Mutational analysis of a nanobody designed against a DUF892 family protein

The target was a DUF892 family protein from Pseudomonadota, possibly a single domain of it: MEMTMQLSRTVKGQEEIFNLGHTLRPKYRQLLFCIGNGISFGELCSKHPKCVEIESMVNELLQTGFIQSLRNMTSAEPDTSAASAPATAAIAAPAQVAGSLDDAQAYAMEFIATLVGTKSPAYKQMSAVQDIAGFKALLPMCRKVIAAVASPHQAAEMETGALQRLGA

Starting nanobody, numbered sequentially along the chain: QVQLQESGGGLVQPGGSLRLSCAASGTPSFGFLVGWYRQAPGKERELVASIRRRGRAYYAESVEGRFTISRDNVKNTLYLQMNSLKPEDTAMYYCRDYVDDSWGQGTQVTVSS

Structure prediction before any mutation:
């Protein structure tokens, strides 16, 4: 598998993570989480010393439709085929559609569950949020916890993605 | 801690309907994500349907179009409306609160063939 191959989640992959469908074994779900909206195979391997195992898991995720390879690794434009495939709006930016509190909350909860744990007070408190004001009030504490337990980069990624889904 | 109690199971003929209920107590409310699982004898427990606080639902392929999950956040109750039941739906059905990682004791659904 090419080290420069770009990988991203499909719609099926997004549903598996954020709807807690749990059809995949935990290590596959964590790999699916790490792939996100785009990562090169080489970068994915650098985060996991057992590259042979990662390649096998990536191939399985590709075959089962949870992720896709992006042929546009160094190409000038991705517009040649992606625009023609499915429904008219599918390409526009599904993550950029005005989101809801539920989508933002689920996004934040997945980061906290994966990086901090489902038994953590941050996870329980985020899960109890009832409105946008409560969400925004709690988000700084969740950011601080993720930054302390995992990294400031992952905390920023959670906050940015959650606010984007909220439409603020 | 959340305590979950399922009800509404029973014996039904193929093509029939049942409505399962799950009442939560102990903790003030169901969490953000709650759902129904089922386990047939000798099989692993599998997700049937889940639902977020504001009503967005997920369904396993085997039940989509036949089952409807819903929740009443005021009564703190989770429901599963099961229509067009098949012998393959025979299982113990469990309610789960994902946040508390709590399970009910289950309610038996039997679809006679």
């Amino acid at each position: 598998m090419e080290m420069t191959m770009q990988l991203s989640r499909t719609v099926k992959g997004q549903e598996e993570i954020f709807n807690l469908g749990h059809t995949l074994r935990p290590k596959y779900r964590q790999l699916l989480f790490c792939i996100g909206n785009g990562i090169s195979f080489g970068e994915l391997c650098s985060k996991h010393p057992k590259c042979v195992e990662i390649e096998s898991m990536v191939n399985e995720l590709l075959q089962t439709g949870f992720i896709q390879s992006l042929r546009n690794m160094t190409s000038a434009e991705p517009d040649t085929s992606a625009a023609s495939a499915p429904a008219t709006a599918a390409i526009a930016a599904p993550a950029q559609v005005a989101g809801s509190l539920d989508d933002a909350q689920a996004y934040a909860m997945e980061f906290i569950a994966t990086l901090v744990g489902t038994k953590s007070p941050a996870y329980k408190q985020m899960s109890a949020v009832q409105d946008i004001a409560g969400f925004k009030a709690l988000l700084p504490m969740c950011r601080k916890v993720i930054a302390a337990v995992a990294s400031p980069h992952q905390a920023a990624e959670m906050e940015t993605g959650a606010l984007q889904r909220l439409g603020a | 801690q959340v305590q979950l109690q399922e009800s509404g199971g029973g014996l039904v003929q193929p093509g029939g309907s049942l409505r399962l209920s799950c009442a939560a107590s102990g903790t003030p409310s169901f969490g953000f994500l709650v759902g129904w699982y089922r386990q047939a004898p000798g099989k692993e427990r599998e997700l049937v349907a889940s639902i977020r606080r504001r009503g967005r639902a997920y369904y396993a392929e085997s039940v989509e179009g036949r089952f409807t999950i819903s929740r009443d956040n005021v009564k703190n109750t989770l429901y599963l409306q099961m229509n067009s039941l098949k012998p393959e739906d025979t299982a113990m059905y469990y309610c789960r609160d994902y946040v508390d990682d709590s399970w009910g004791q289950g309610t038996q659904v039997t679809v006679s063939s």

All structures and binding effects were model predictions, and experiments might show something different.

The first variant, F32M, replaced a CDR1 ring that lay against target D102, Q105, A106 and M109. Predicted binding was reduced, and the starting design remained the current lead. No reliable binding geometry emerged, suggesting that this helical surface suited a flat, rigid ring better than a flexible methionine.

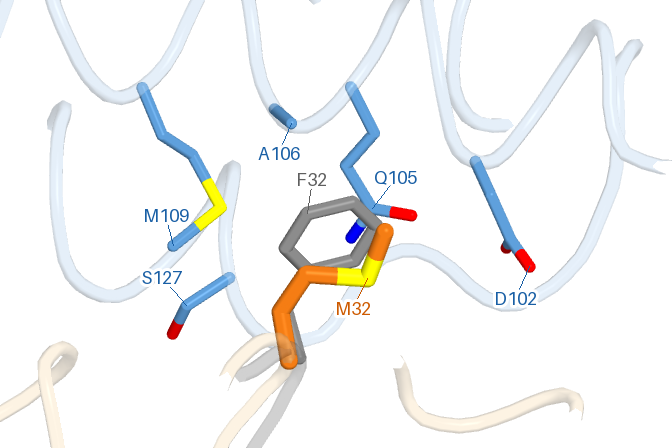
Binder F32M, with the old side chain gray, the new one orange, and target residues including D102, Q105, A106 and M109 blue. Dashes in these pictures mark polar contacts in a single prediction; a bond that most other predictions lack is treated as absent in the text.

In L33T+S50F+R53S+R54S, binder L33 had contacted target L20, and S50 had grazed target N19. The two CDR2 arginines had hydrogen-bonded to the target backbone at S127, V129 and Q130, with R54 also salt-bridging target D102. The variant ranked worse and could not be placed with confidence. Serine was probably too short to replace the arginines, although no mutation was isolated.

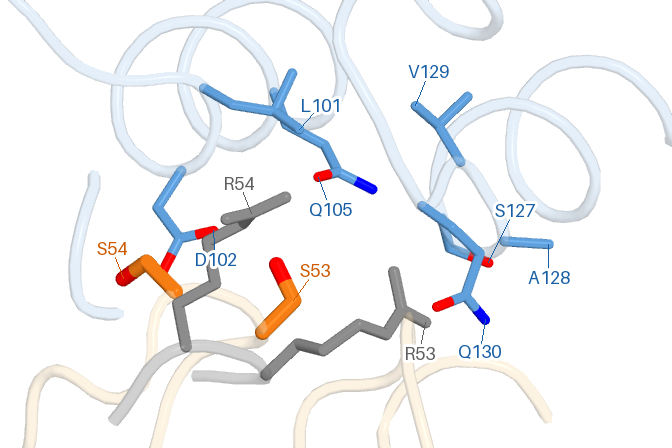
Binder R54S+R53S near target D102, S127, V129 and Q130.

F30L+L33E+Y58N altered a CDR1 residue without stable contacts, the leucine beside target L20, and a CDR2 tyrosine resting on target N19 and G21. Computed binding went up, and this became the current lead. Binder E33 kept the L20 contact and hydrogen-bonded to target H22, while N58 bonded to the backbone of target L20. Binder R54 and R56 also gained contacts. Polar groups may have suited this target loop, but the credit could not be divided.

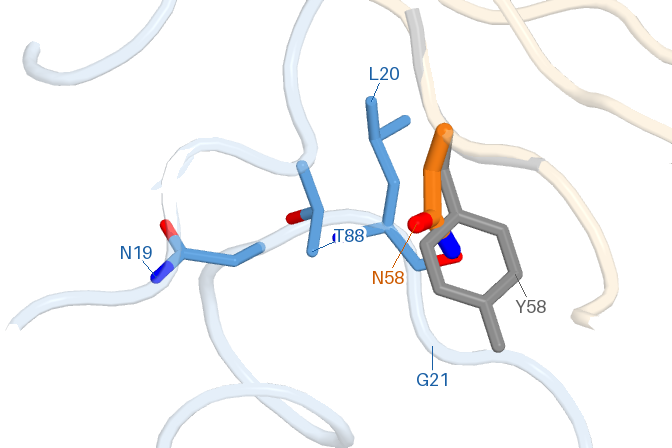
Binder Y58N beside target N19, L20 and G21.

E33G+R52Y+N58Y changed both new polar residues and binder R52, which had salt-bridged target D103 and bonded to the backbone of target F18. It underperformed the current lead in silico. The binder shifted, leaving G33 without a stable contact and Y58 with only marginal ones. Binder Y52 bonded to the target backbone at F18 and N19, which apparently did not offset the lost interactions.

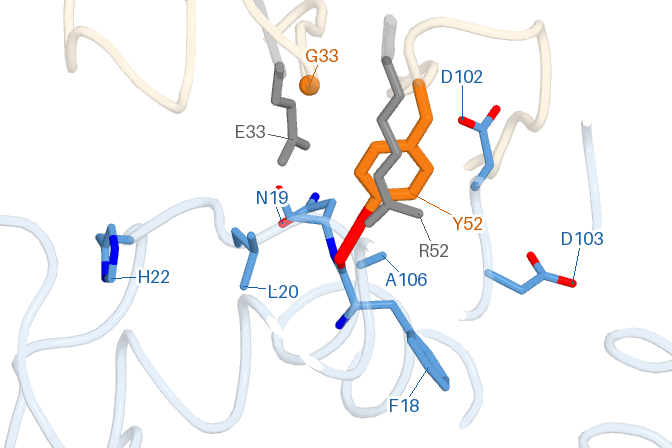
Binder R52Y+E33G with target F18, N19, H22 and D103.

S50Y+R52I+R54L+G55H was confined to CDR2, where S50 had brushed target L20, R52 and R54 had paired with target D103 and D102, and the G55 backbone had bonded to D102. It ranked far worse, with no dependable model of the complex. Hydrophobic replacements likely left the aspartates without charge partners, and the added bulk may have crowded the interface.

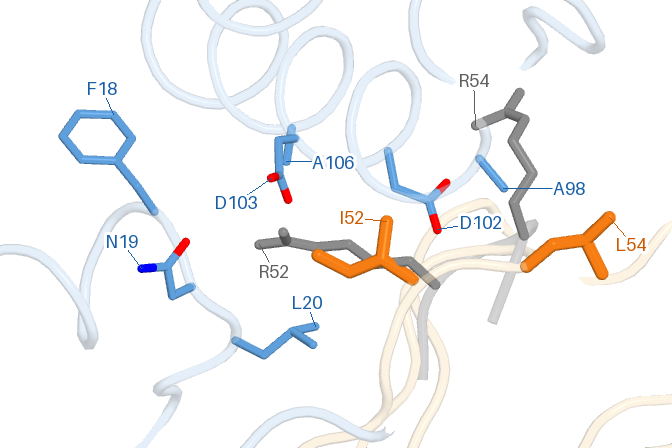
Binder R54L+R52I near target F18, D102 and D103.

G31S+E33L+V34A replaced two CDR1 residues lacking stable contacts, together with the glutamate bonded to target H22. Computed binding dropped sharply. Binder L33 touched only target L20, the nanobody shifted, and its R54 and R56 lost contacts. The missing hydrogen bond may have contributed, as may an altered CDR1 shape.

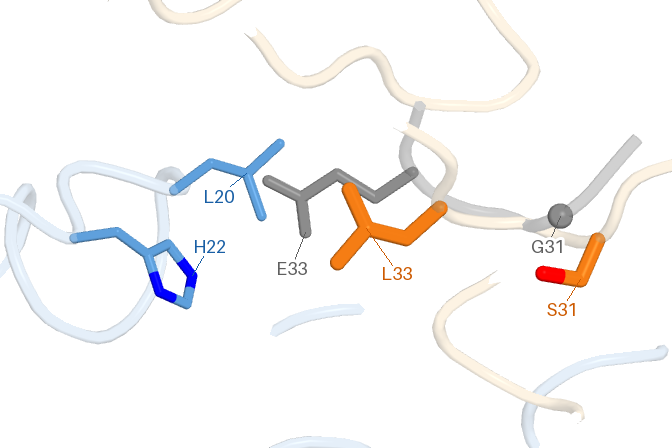
Binder E33L+G31S with target L20 and H22.

In F32L+N58D+Y98T, the original side chains had met the target helix from D102 to M109, the backbone of target L20, and target H22, respectively. This variant was expected to be a much weaker binder, and its placement was uncertain. Removing two aromatic rings plausibly cost packing surface, consistent with F32M.

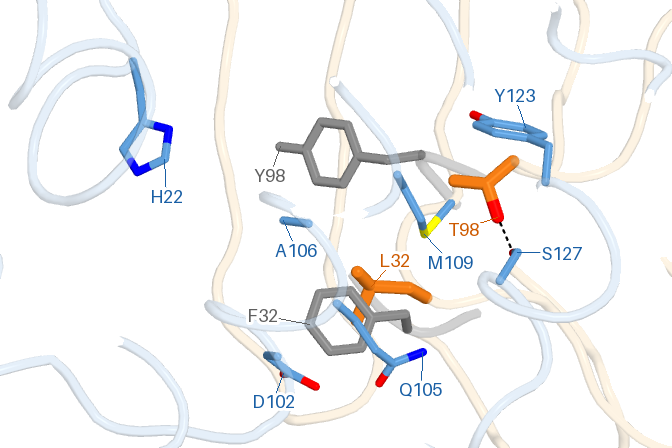
Binder F32L+Y98T with target H22, Q105, A106 and M109.

R53E reversed the charge of a residue that had bonded to the target backbone at S127 and V129. Predicted binding was reduced. Binder E53 made only glancing contacts, and neighboring R54 lost interactions with target A98, D102 and Q130. Arginine can donate hydrogen bonds to backbone carbonyls whereas glutamate cannot, which probably explained the loss.

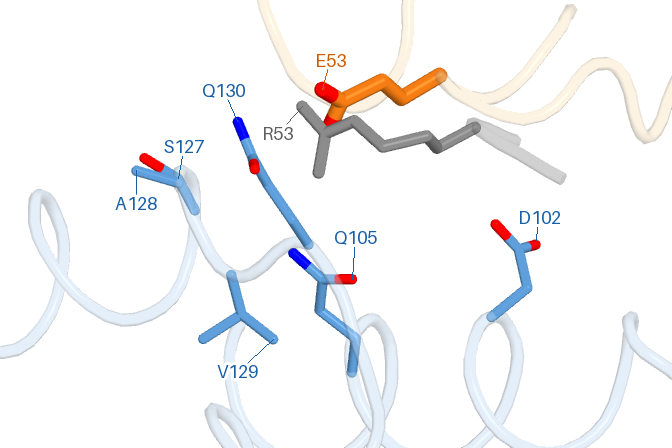
Binder R53E beside target S127, V129 and Q130.

S50D+R53Y+Y98S combined another replacement of that arginine with mutations of the serine grazing target L20 and the CDR3 tyrosine lying on target H22. It underperformed by a wide margin in silico and gave no reliable complex. Loss of the arginine's backbone bonds was a plausible factor, though inseparable from the other changes.

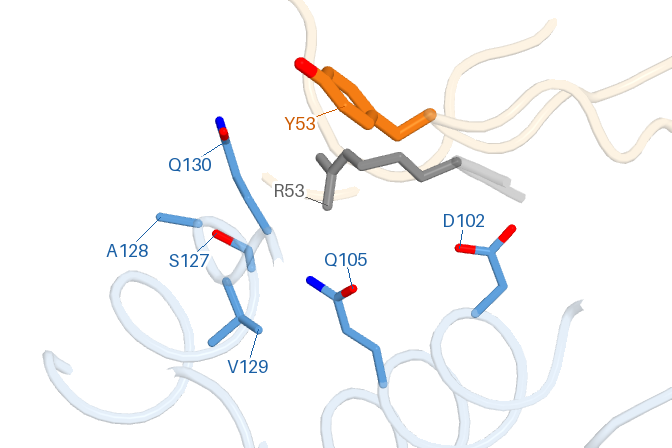
Binder R53Y near target Q105, S127 and V129.

R54K+N58W+Y98K+V99H spanned CDR2 and CDR3. Binder R54 had made extensive contacts, including its salt bridge to target D102, while N58, Y98 and V99 had touched target L20, H22 and S127, respectively. The variant ranked better and became the current lead.

The binder repositioned, with K54 only skimming target Q130, while R52 and R56 gained salt bridges to target D102. Binder W58 covered target L20 and G21, and K98 paired with target E110 despite lying near the positive target R29. Binder H99 nestled against target M109, E110, A113 and Y123, hydrogen-bonding to E110 and Y123. The broader CDR3 interface may have helped outweigh the loss of R54, but no mutation was tested alone.

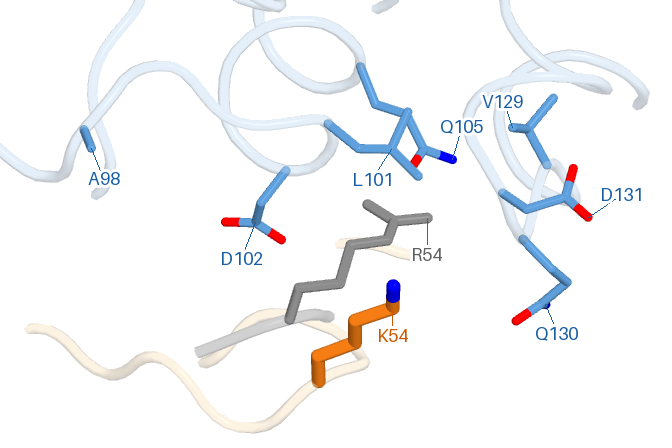
Binder R54K with target L101, D102, Q105 and Q130.

A57F enlarged a CDR2 residue that had only brushed target L20. Predicted binding improved, and the mutation was carried into the current lead. Binder F57 rested against target Q96 and formed a backbone hydrogen bond with it, while R56 lost contact with target L20. The ring probably helped by extending the interface to the Q96 loop.

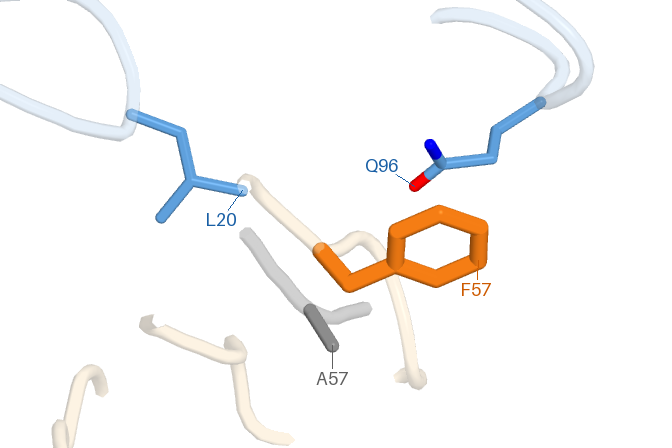
Binder A57F with target L20 and Q96.

I51G+R56Y+F57W+W58F changed an isoleucine without stable target contacts, the arginine paired with target D102 and D103, and the rings on target Q96, L20 and G21. Computed binding fell steeply, and no trustworthy orientation was found. Lost salt bridges were a likely contributor, and glycine may also have loosened CDR2.

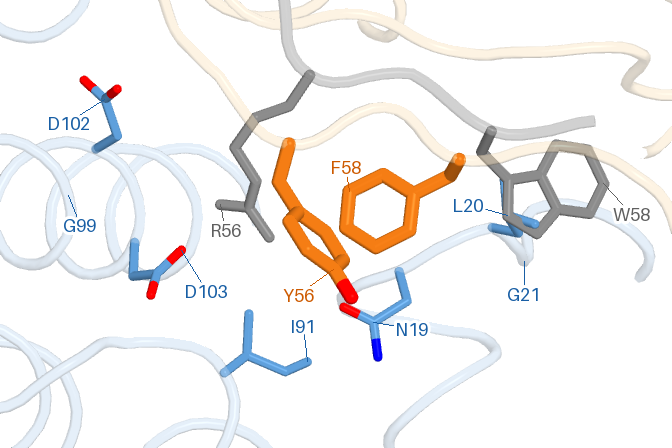
Binder R56Y+W58F near target L20, G21, D102 and D103.

In S50F+R56D+W58L+H99S, binder S50 had grazed and W58 had covered target L20 and G21, R56 had paired with both target aspartates, and H99 had bonded to target E110 and Y123. The variant ranked far worse, without a credible bound arrangement. Binder D56 was probably repelled by the acidic pair, while the smaller residues at 58 and 99 may have sacrificed packing.

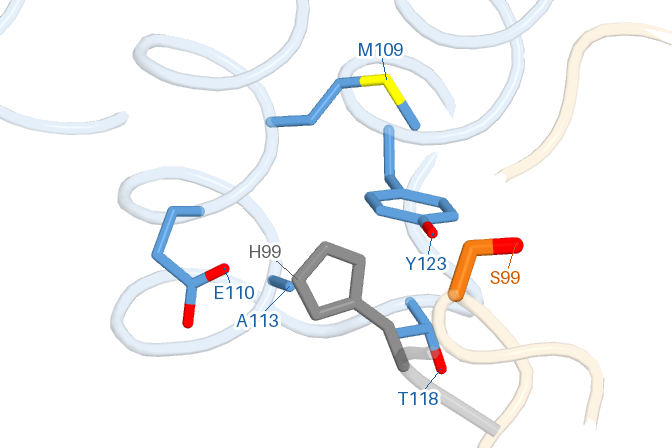
Binder H99S with target M109, E110, A113 and Y123.

E33Y+K54R+F57A+H99V replaced the glutamate on target L20 and restored three starting residues. At those positions, binder K54 had skimmed target L101 and Q130, F57 had engaged target Q96, and H99 had sat against target E110, Y123 and their neighbors. Predicted binding was greatly reduced. Binder Y33 bonded to target E110 and R54 regained its salt bridge, but A57 lost contact and V99 reached only target S127. The nanobody also shifted, breaking a salt bridge between its framework E44 and target R25. These losses apparently outweighed the gains.

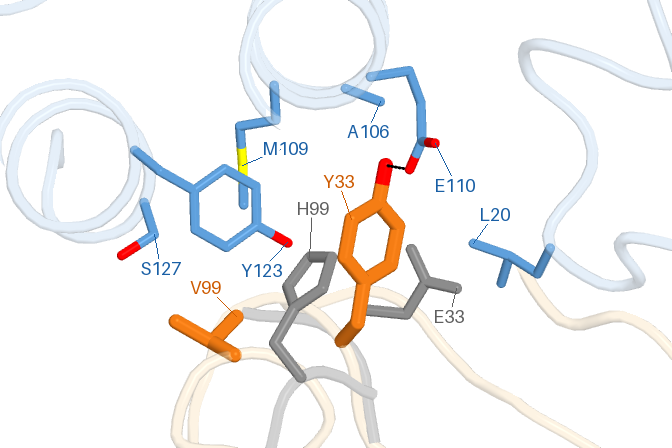
Binder H99V+E33Y with target L20, E110, Y123 and S127.

D97S changed a CDR3 residue in only marginal contact with target Y123. The result was expected to be a far weaker binder and could not be positioned reliably. Direct contacts did not explain this, although the aspartate may have supported the shape of CDR3.

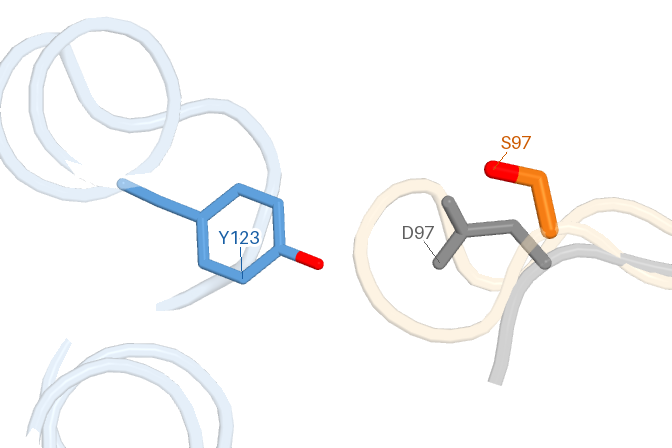
Binder D97S near target Y123.

The best design overall carried F30L+L33E+R54K+A57F+Y58W+Y98K+V99H. It ranked far better than the starting nanobody, and its interface was predicted with confidence.

Final sequence: QVQLQESGGGLVQPGGSLRLSCAASGTPSLGFEVGWYRQAPGKERELVASIRRKGRFWYAESVEGRFTISRDNVKNTLYLQMNSLKPEDTAMYYCRDKHDDSWGQGTQVTVSS

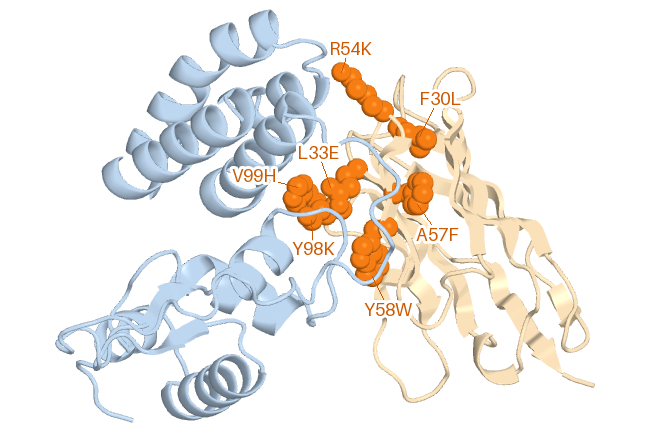
The final complex, with the target pale blue, the binder pale orange and side chains differing from the start as orange spheres.

Taken together, the predictions favored arginines at binder positions 52 and 56 opposite target D102 and D103, and another at 53 to bond to the target backbone at S127. They favored aromatic rings at 32 against the target helix and at 57 against target Q96, both supported by single mutations. With support only from combined mutations, they also favored binder E33 and W58 on the target's L20 loop, a positive K98 beside target E110, and a hydrogen-bonding H99 against target E110 and Y123. Framework Y37, E44 and L47 completed the interface at target G21, H22 and R25. The changes to avoid, according to the predictions, were acidic or uncharged replacements for the three arginines, nonaromatic residues at 32, and replacement of binder D97 with serine, despite how little that residue touched the target.